Changes to a minibinder against the Kelch-like protein 41b BACK domain

The target was the BACK domain of Kelch-like protein 41b from Danio rerio.

Target sequence: CLAVFRLGLVLSVPRLAIAARDFIADRFETVSSEEEFLQLAPHELLALIGGDMLNVEKEEVVFESVMKWVRNDKANRVKSLAEAFDCIRFRLLPEKYFREKVE

Starting binder: MTKEEKKELYLKELDELEERLAKQFIKDGGSLSNFEDVIRYVFGAILGDVASSEELKEFSEEAREKFLKILEENN

All structures and effects on binding reported here came from computation, with no experiment behind them.

The first step was S33T/N34H/D37Y/Y41F, in the binder's second helix. Judged against the starting design, the variant's predicted hold on the target was firmer. Thr33 rested against target Glu95, whereas Ser33 had lacked a steady partner. Asn34 had only grazed that glutamate, but His34 packed against it and hydrogen-bonded to the backbone of target Leu93. Asp37 had touched target Phe98 alone, while Tyr37 also covered Glu95, Arg99 and Val102. Phe41 kept the old tyrosine's contacts with target Phe63, Met67, Phe98 and Lys101 but lost Val102. The broader coverage plausibly helped, though no single change could be credited. All four were carried forward.

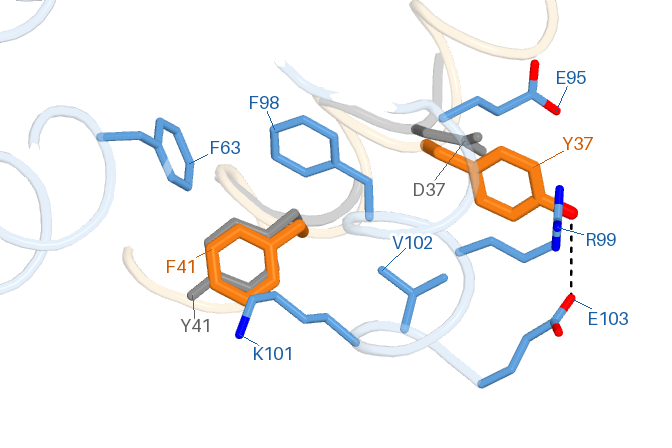
Y41F and D37Y near target Phe63, Glu95, Phe98 and Val102, with old side chains gray, new ones orange and target residues blue. These views use one predicted model apiece and draw its polar contacts as dashes; the text goes by what most predictions agree on, which may be fewer bonds.

Next, H34K/F41Y/F43L/A45S was compared with the best design so far, and predicted binding was a tie. Within the second helix, Lys34 kept the histidine's bond to the backbone of target Leu93 and added one to that of Phe90. Tyr41 gained a hydrogen bond to target Glu64, and Ser45 bonded to target Arg71, which the alanine had only brushed. Position 43 stayed off the interface. The new polar bonds may only have repaid the cost of shedding water. The changes were not kept.

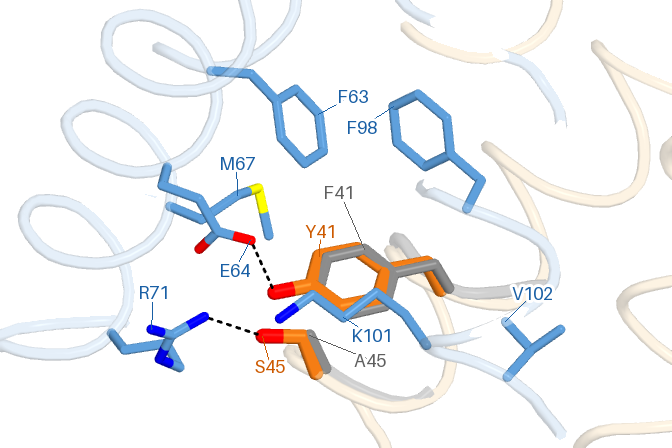
F41Y and A45S with target Phe63, Glu64, Met67, Arg71 and Phe98.

F43G made predicted binding no different. Neither phenylalanine nor glycine at this second-helix position held a steady contact with the target, which probably explained why losing the whole ring mattered so little, despite small shifts in contacts elsewhere. The binder retained Phe43.

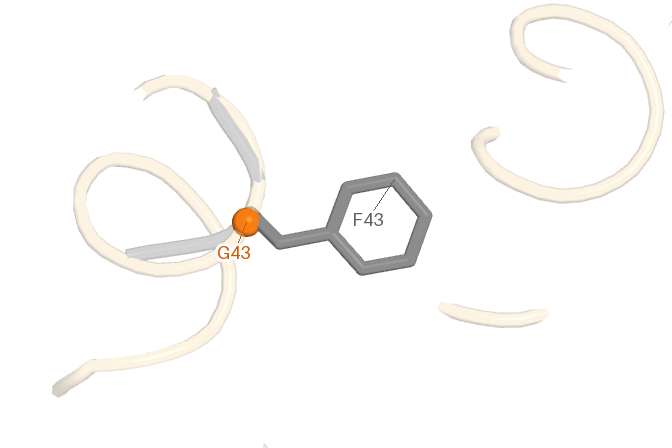
F43G, with no target residue near enough to be drawn.

V42M was computed to be unfavorable for binding. Val42, in the second helix, sat against a hydrophobic cluster of target Phe63, Met67 and Phe85. Methionine kept both rings but lost Met67, and among other shifts binder Leu17 left target Ala82. The compact, branched valine seemed to fit this spot better than a longer, flexible chain, and it stayed.

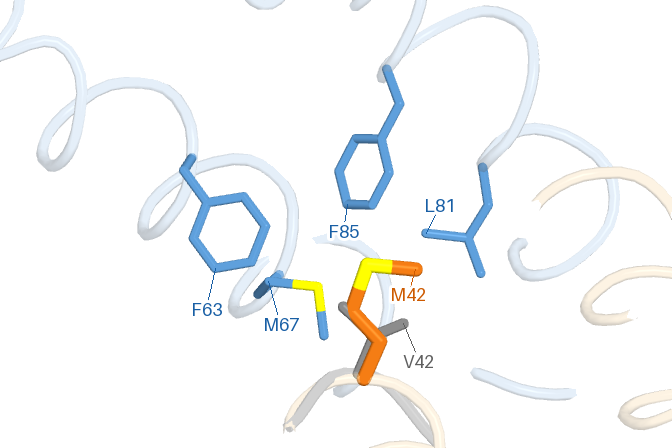
V42M among target Phe63, Met67, Leu81 and Phe85.

When the binder took on E13Y/H34F/R40M/E65Q, its engagement with the target was predicted to be severely impaired. Beforehand, Glu13 in the first helix had lain against target Val78 and Lys79. In the second helix, His34 had bonded to target Leu93 and Arg40 had touched target Val102, while Glu65 in the third had no steady partner. The variant could not be placed reliably on the target, so there were no new contacts to explain the loss or single out a cause. The set was dropped.

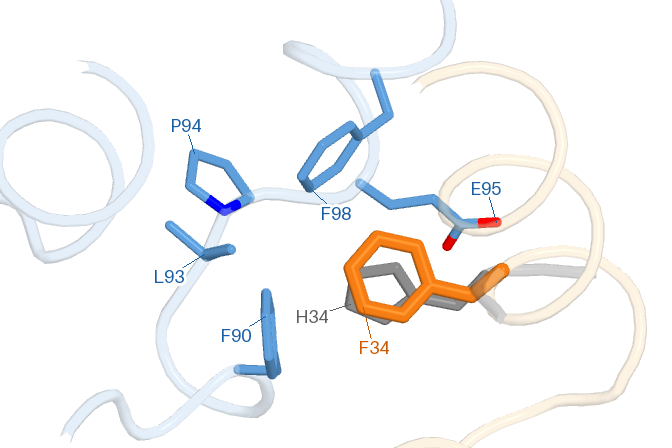
H34F with target Phe90, Leu93, Pro94, Glu95 and Phe98.

With R20H, the modelled hold on the target was looser than that of the best design so far. Arg20, in the first helix, leaned on target Ala82 and formed a salt bridge with Asp86. Histidine still touched the alanine but offered the aspartate only a hydrogen bond. A shorter, mostly neutral side chain was probably a poorer partner for that negative charge. Arg20 was retained.

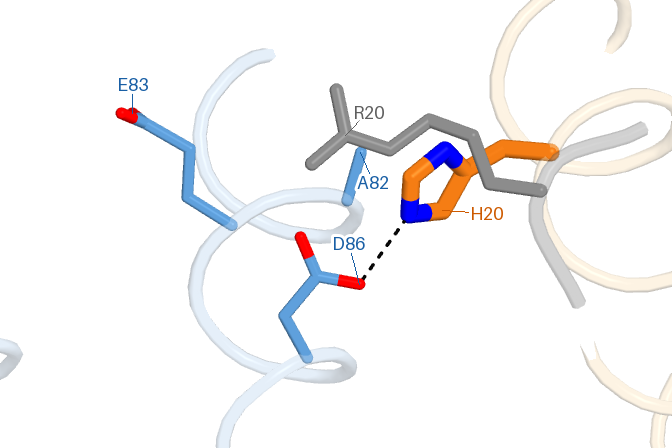
R20H beside target Ala82, Glu83 and Asp86.

T33R against the best design so far came out even in predicted binding. Thr33, in the second helix, had simply touched target Glu95. Arginine added a salt bridge to it but also brought positive charge close to target Arg99, so attraction and repulsion may have cancelled. The threonine stayed.

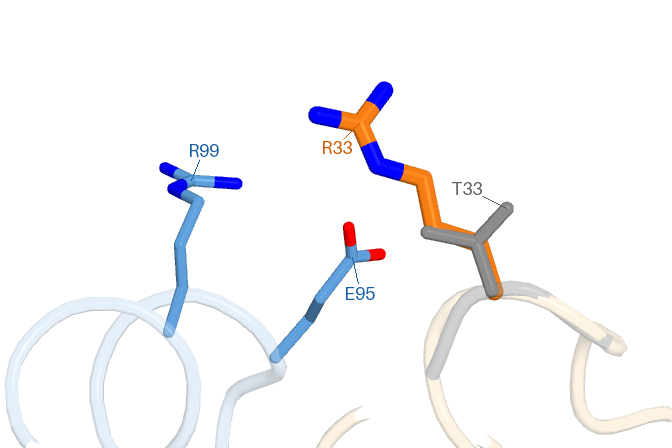
T33R with target Glu95 and Arg99.

E13F/H34F left computed binding about the same. Phe13 lay against target Val78 and Lys79 as the glutamate had. Phe34 gave up the histidine's backbone hydrogen bond and instead packed against target Leu93, Glu95 and Phe98, possibly a fair exchange. The pair was not adopted, but it suggested that H34F alone did not account for the earlier severe loss.

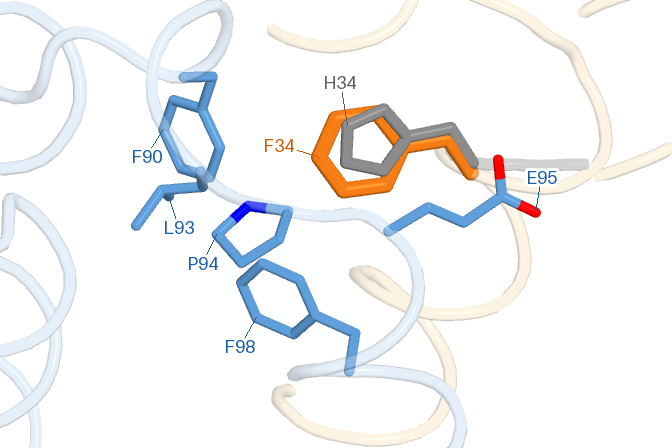
H34F beside target Phe90, Leu93, Glu95 and Phe98.

R40K had no clear effect on modelled binding. Lysine, also long and positively charged, touched target Val102 from the second helix just as arginine had. Nearby, binder Tyr37 lost target Phe98 and Val102, and binder Phe41 lost target Met67, but these losses were not reflected in the outcome. Arg40 remained.

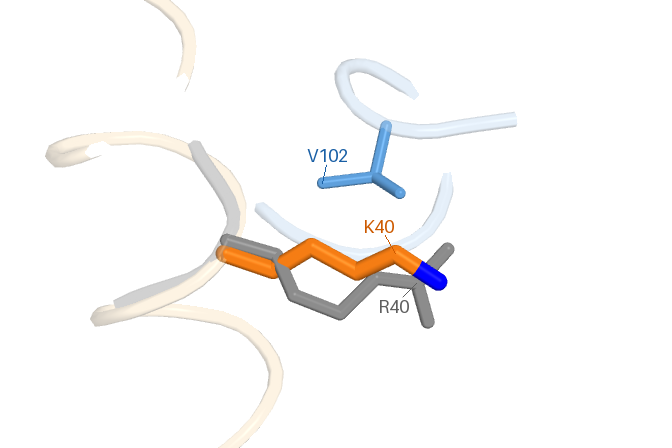
R40K next to target Val102.

Once the binder carried Y10Q, its engagement was expected to be impaired. Tyr10, early in the first helix, lay across target Lys74 and Val78, whereas glutamine hardly reached either. Neighbouring binder Leu9 also lost target Ala75, and new contacts further along the helix did not compensate. The broad ring likely covered the valine and the lysine's hydrocarbon stem in a way that a slim polar chain could not. Tyr10 was kept.

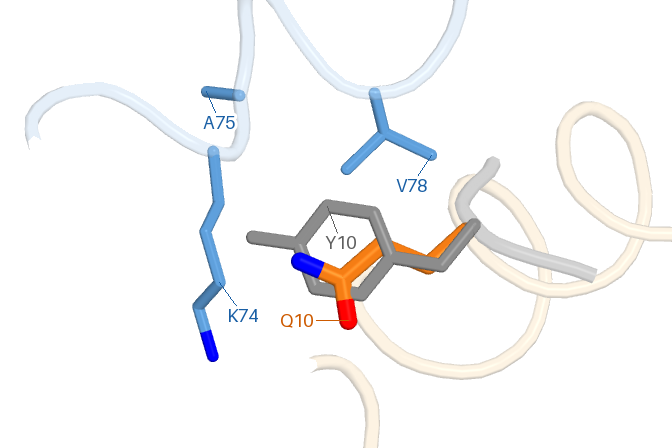
Y10Q with target Lys74, Ala75 and Val78.

Set beside the best design so far, the H34S variant had a looser predicted grip. Serine hydrogen-bonded to target Glu95 but lost the histidine's packing there and its bond to the backbone of target Leu93. Lysine and phenylalanine had both reached that leucine in variants that tied, so serine was probably too small for the site. His34 stayed.

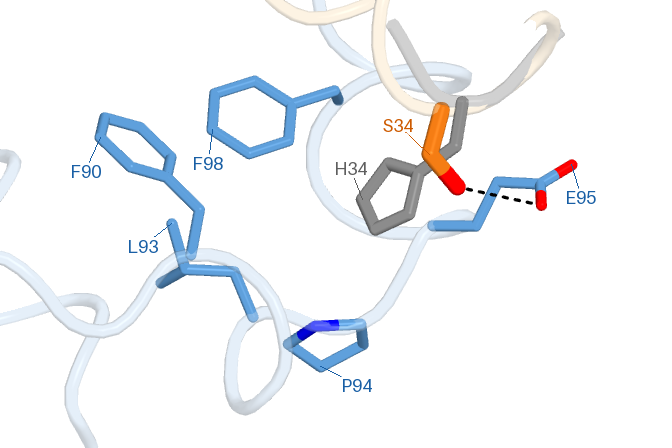
H34S near target Leu93, Pro94 and Glu95.

Between Q24N/K27R/R40K/E62K and the best design so far, predicted binding favored neither. Gln24, in the first helix, had skimmed target Phe85, Ile88 and Phe90, while the shorter Asn24 hydrogen-bonded to target Asp86. Lys40 kept the contact with target Val102, although binder Tyr37 lost its own. Binder positions 27 and 62 had no steady partner before or after. The new bond brought no evident net gain, and the set was left behind.

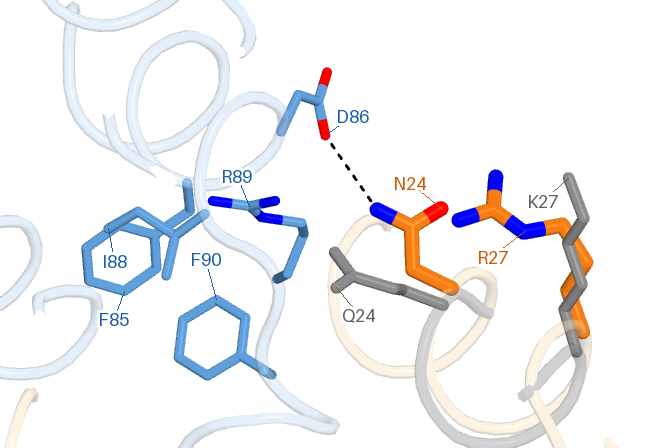
Q24N and K27R with target Phe85, Asp86, Ile88 and Phe90.

E13D/L21M, both in the first helix, made binding neither stronger nor weaker in the prediction. Aspartate still reached target Val78 and Lys79, and Met21 added target Phe85 to the leucine's contact with Phe90. Elsewhere, gains and losses may have balanced: binder Leu14 and Ile46 picked up target Val78, for example, while binder Tyr10 let go of it. Neither change was kept.

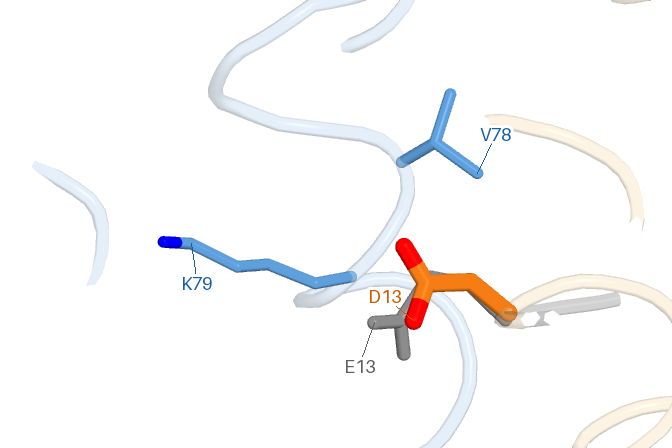
E13D beside target Val78 and Lys79.

E13H/Q24N was computed to be favorable for binding. His13 rested on target Val78 and Lys79, the same partners the glutamate had used. Asn24 traded the glutamine's glancing contacts for only a light touch on target Asp86, and binder Glu16, in the same helix, settled against target Ala82. These modest differences did not clearly explain the gain, and neither change was tested alone. Both entered the best design so far.

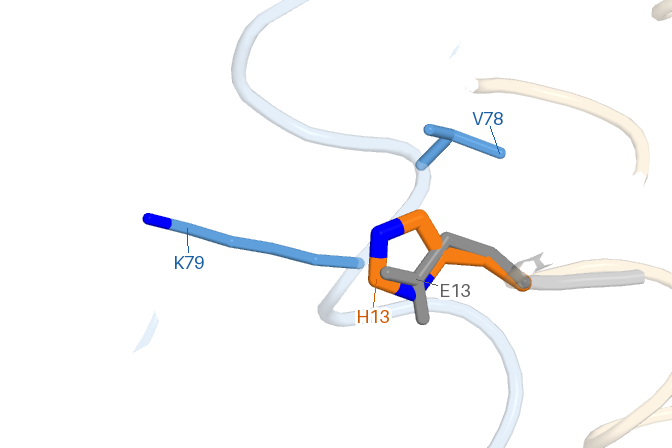
E13H beside target Val78 and Lys79.

When the binder acquired G30L, its engagement was predicted to be enhanced. Gly30, in the loop between the first two helices, had made no lasting contact. Leucine reached target Phe90 and Arg91, and binder Asn24 now hydrogen-bonded to target Asp86. The added side chain probably extended the hydrophobic cover that binder Leu21, Phe25 and Val38 already gave target Phe90. The change was carried forward.

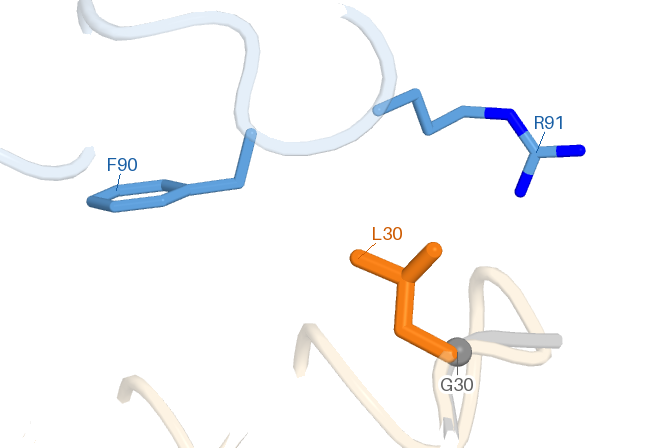
G30L with target Phe90 and Arg91.

Judged against the best design so far, H13Y/D28L had a modelled hold that was neither firmer nor looser. Tyr13 kept the histidine's contacts with target Val78 and Lys79. Asp28, late in the first helix, had rested against target Arg91, which Leu28 only grazed. Binder Leu30 also lost that arginine, binder Val38 lost target Phe90, and binder Asn24 lost its bond to target Asp86. The contacts did not explain why these losses cost so little. The pair was not adopted.

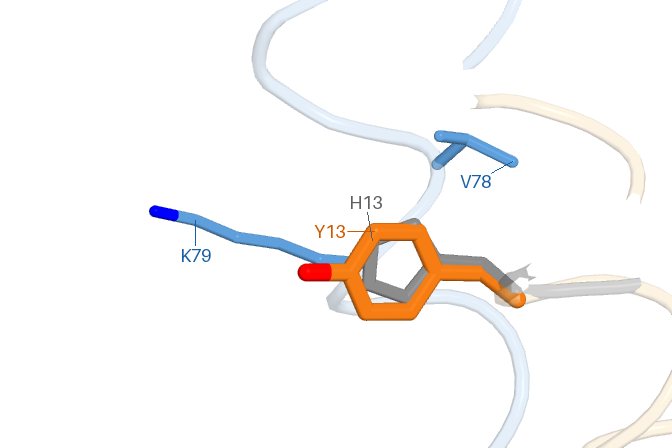
H13Y beside target Val78 and Lys79.

The best design overall carried E13H/Q24N/G30L/S33T/N34H/D37Y/Y41F. Its predicted binding was far better than that of the starting design, and its interface was modelled with confidence.

Final binder: MTKEEKKELYLKHLDELEERLAKNFIKDGLSLTHFEYVIRFVFGAILGDVASSEELKEFSEEAREKFLKILEENN

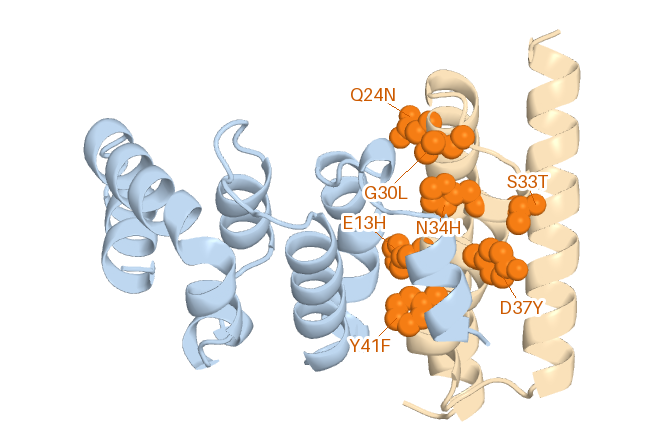
The whole final complex, with the target pale blue, the binder pale orange and side chains that differ from the start as orange spheres.

Taken together, the predictions favored two binder helices and their connecting loop laid over the target's hydrophobic surface. Binder Leu17 covered target Leu81, Ala82 and Phe85, while binder Leu21, Phe25, Val38 and a leucine at loop position 30 gathered around target Phe90. An aromatic ring at binder position 41 and a compact valine at 42 met target Phe63 and Met67. Tyrosine suited binder position 10, against target Lys74 and Val78. Binder Tyr37, introduced as part of a group, spread from target Glu95 to Glu103.

Around this core, the predictions favored a long, positive side chain at binder position 20 facing target Asp86, and one at 34, such as histidine, able to reach target Leu93. Binder Asp49 paired with target Lys74, though it was never varied. His13 and Asn24 were favored as a pair, with binder position 13 otherwise accepting varied side chains.

The changes to avoid, by the same predictions, were glutamine at binder position 10, histidine at 20, serine at 34, methionine at 42 and the combination E13Y/H34F/R40M/E65Q. Variants with changes away from the interface showed no predicted gain, nor did a salt bridge that placed a positive charge beside target Arg99.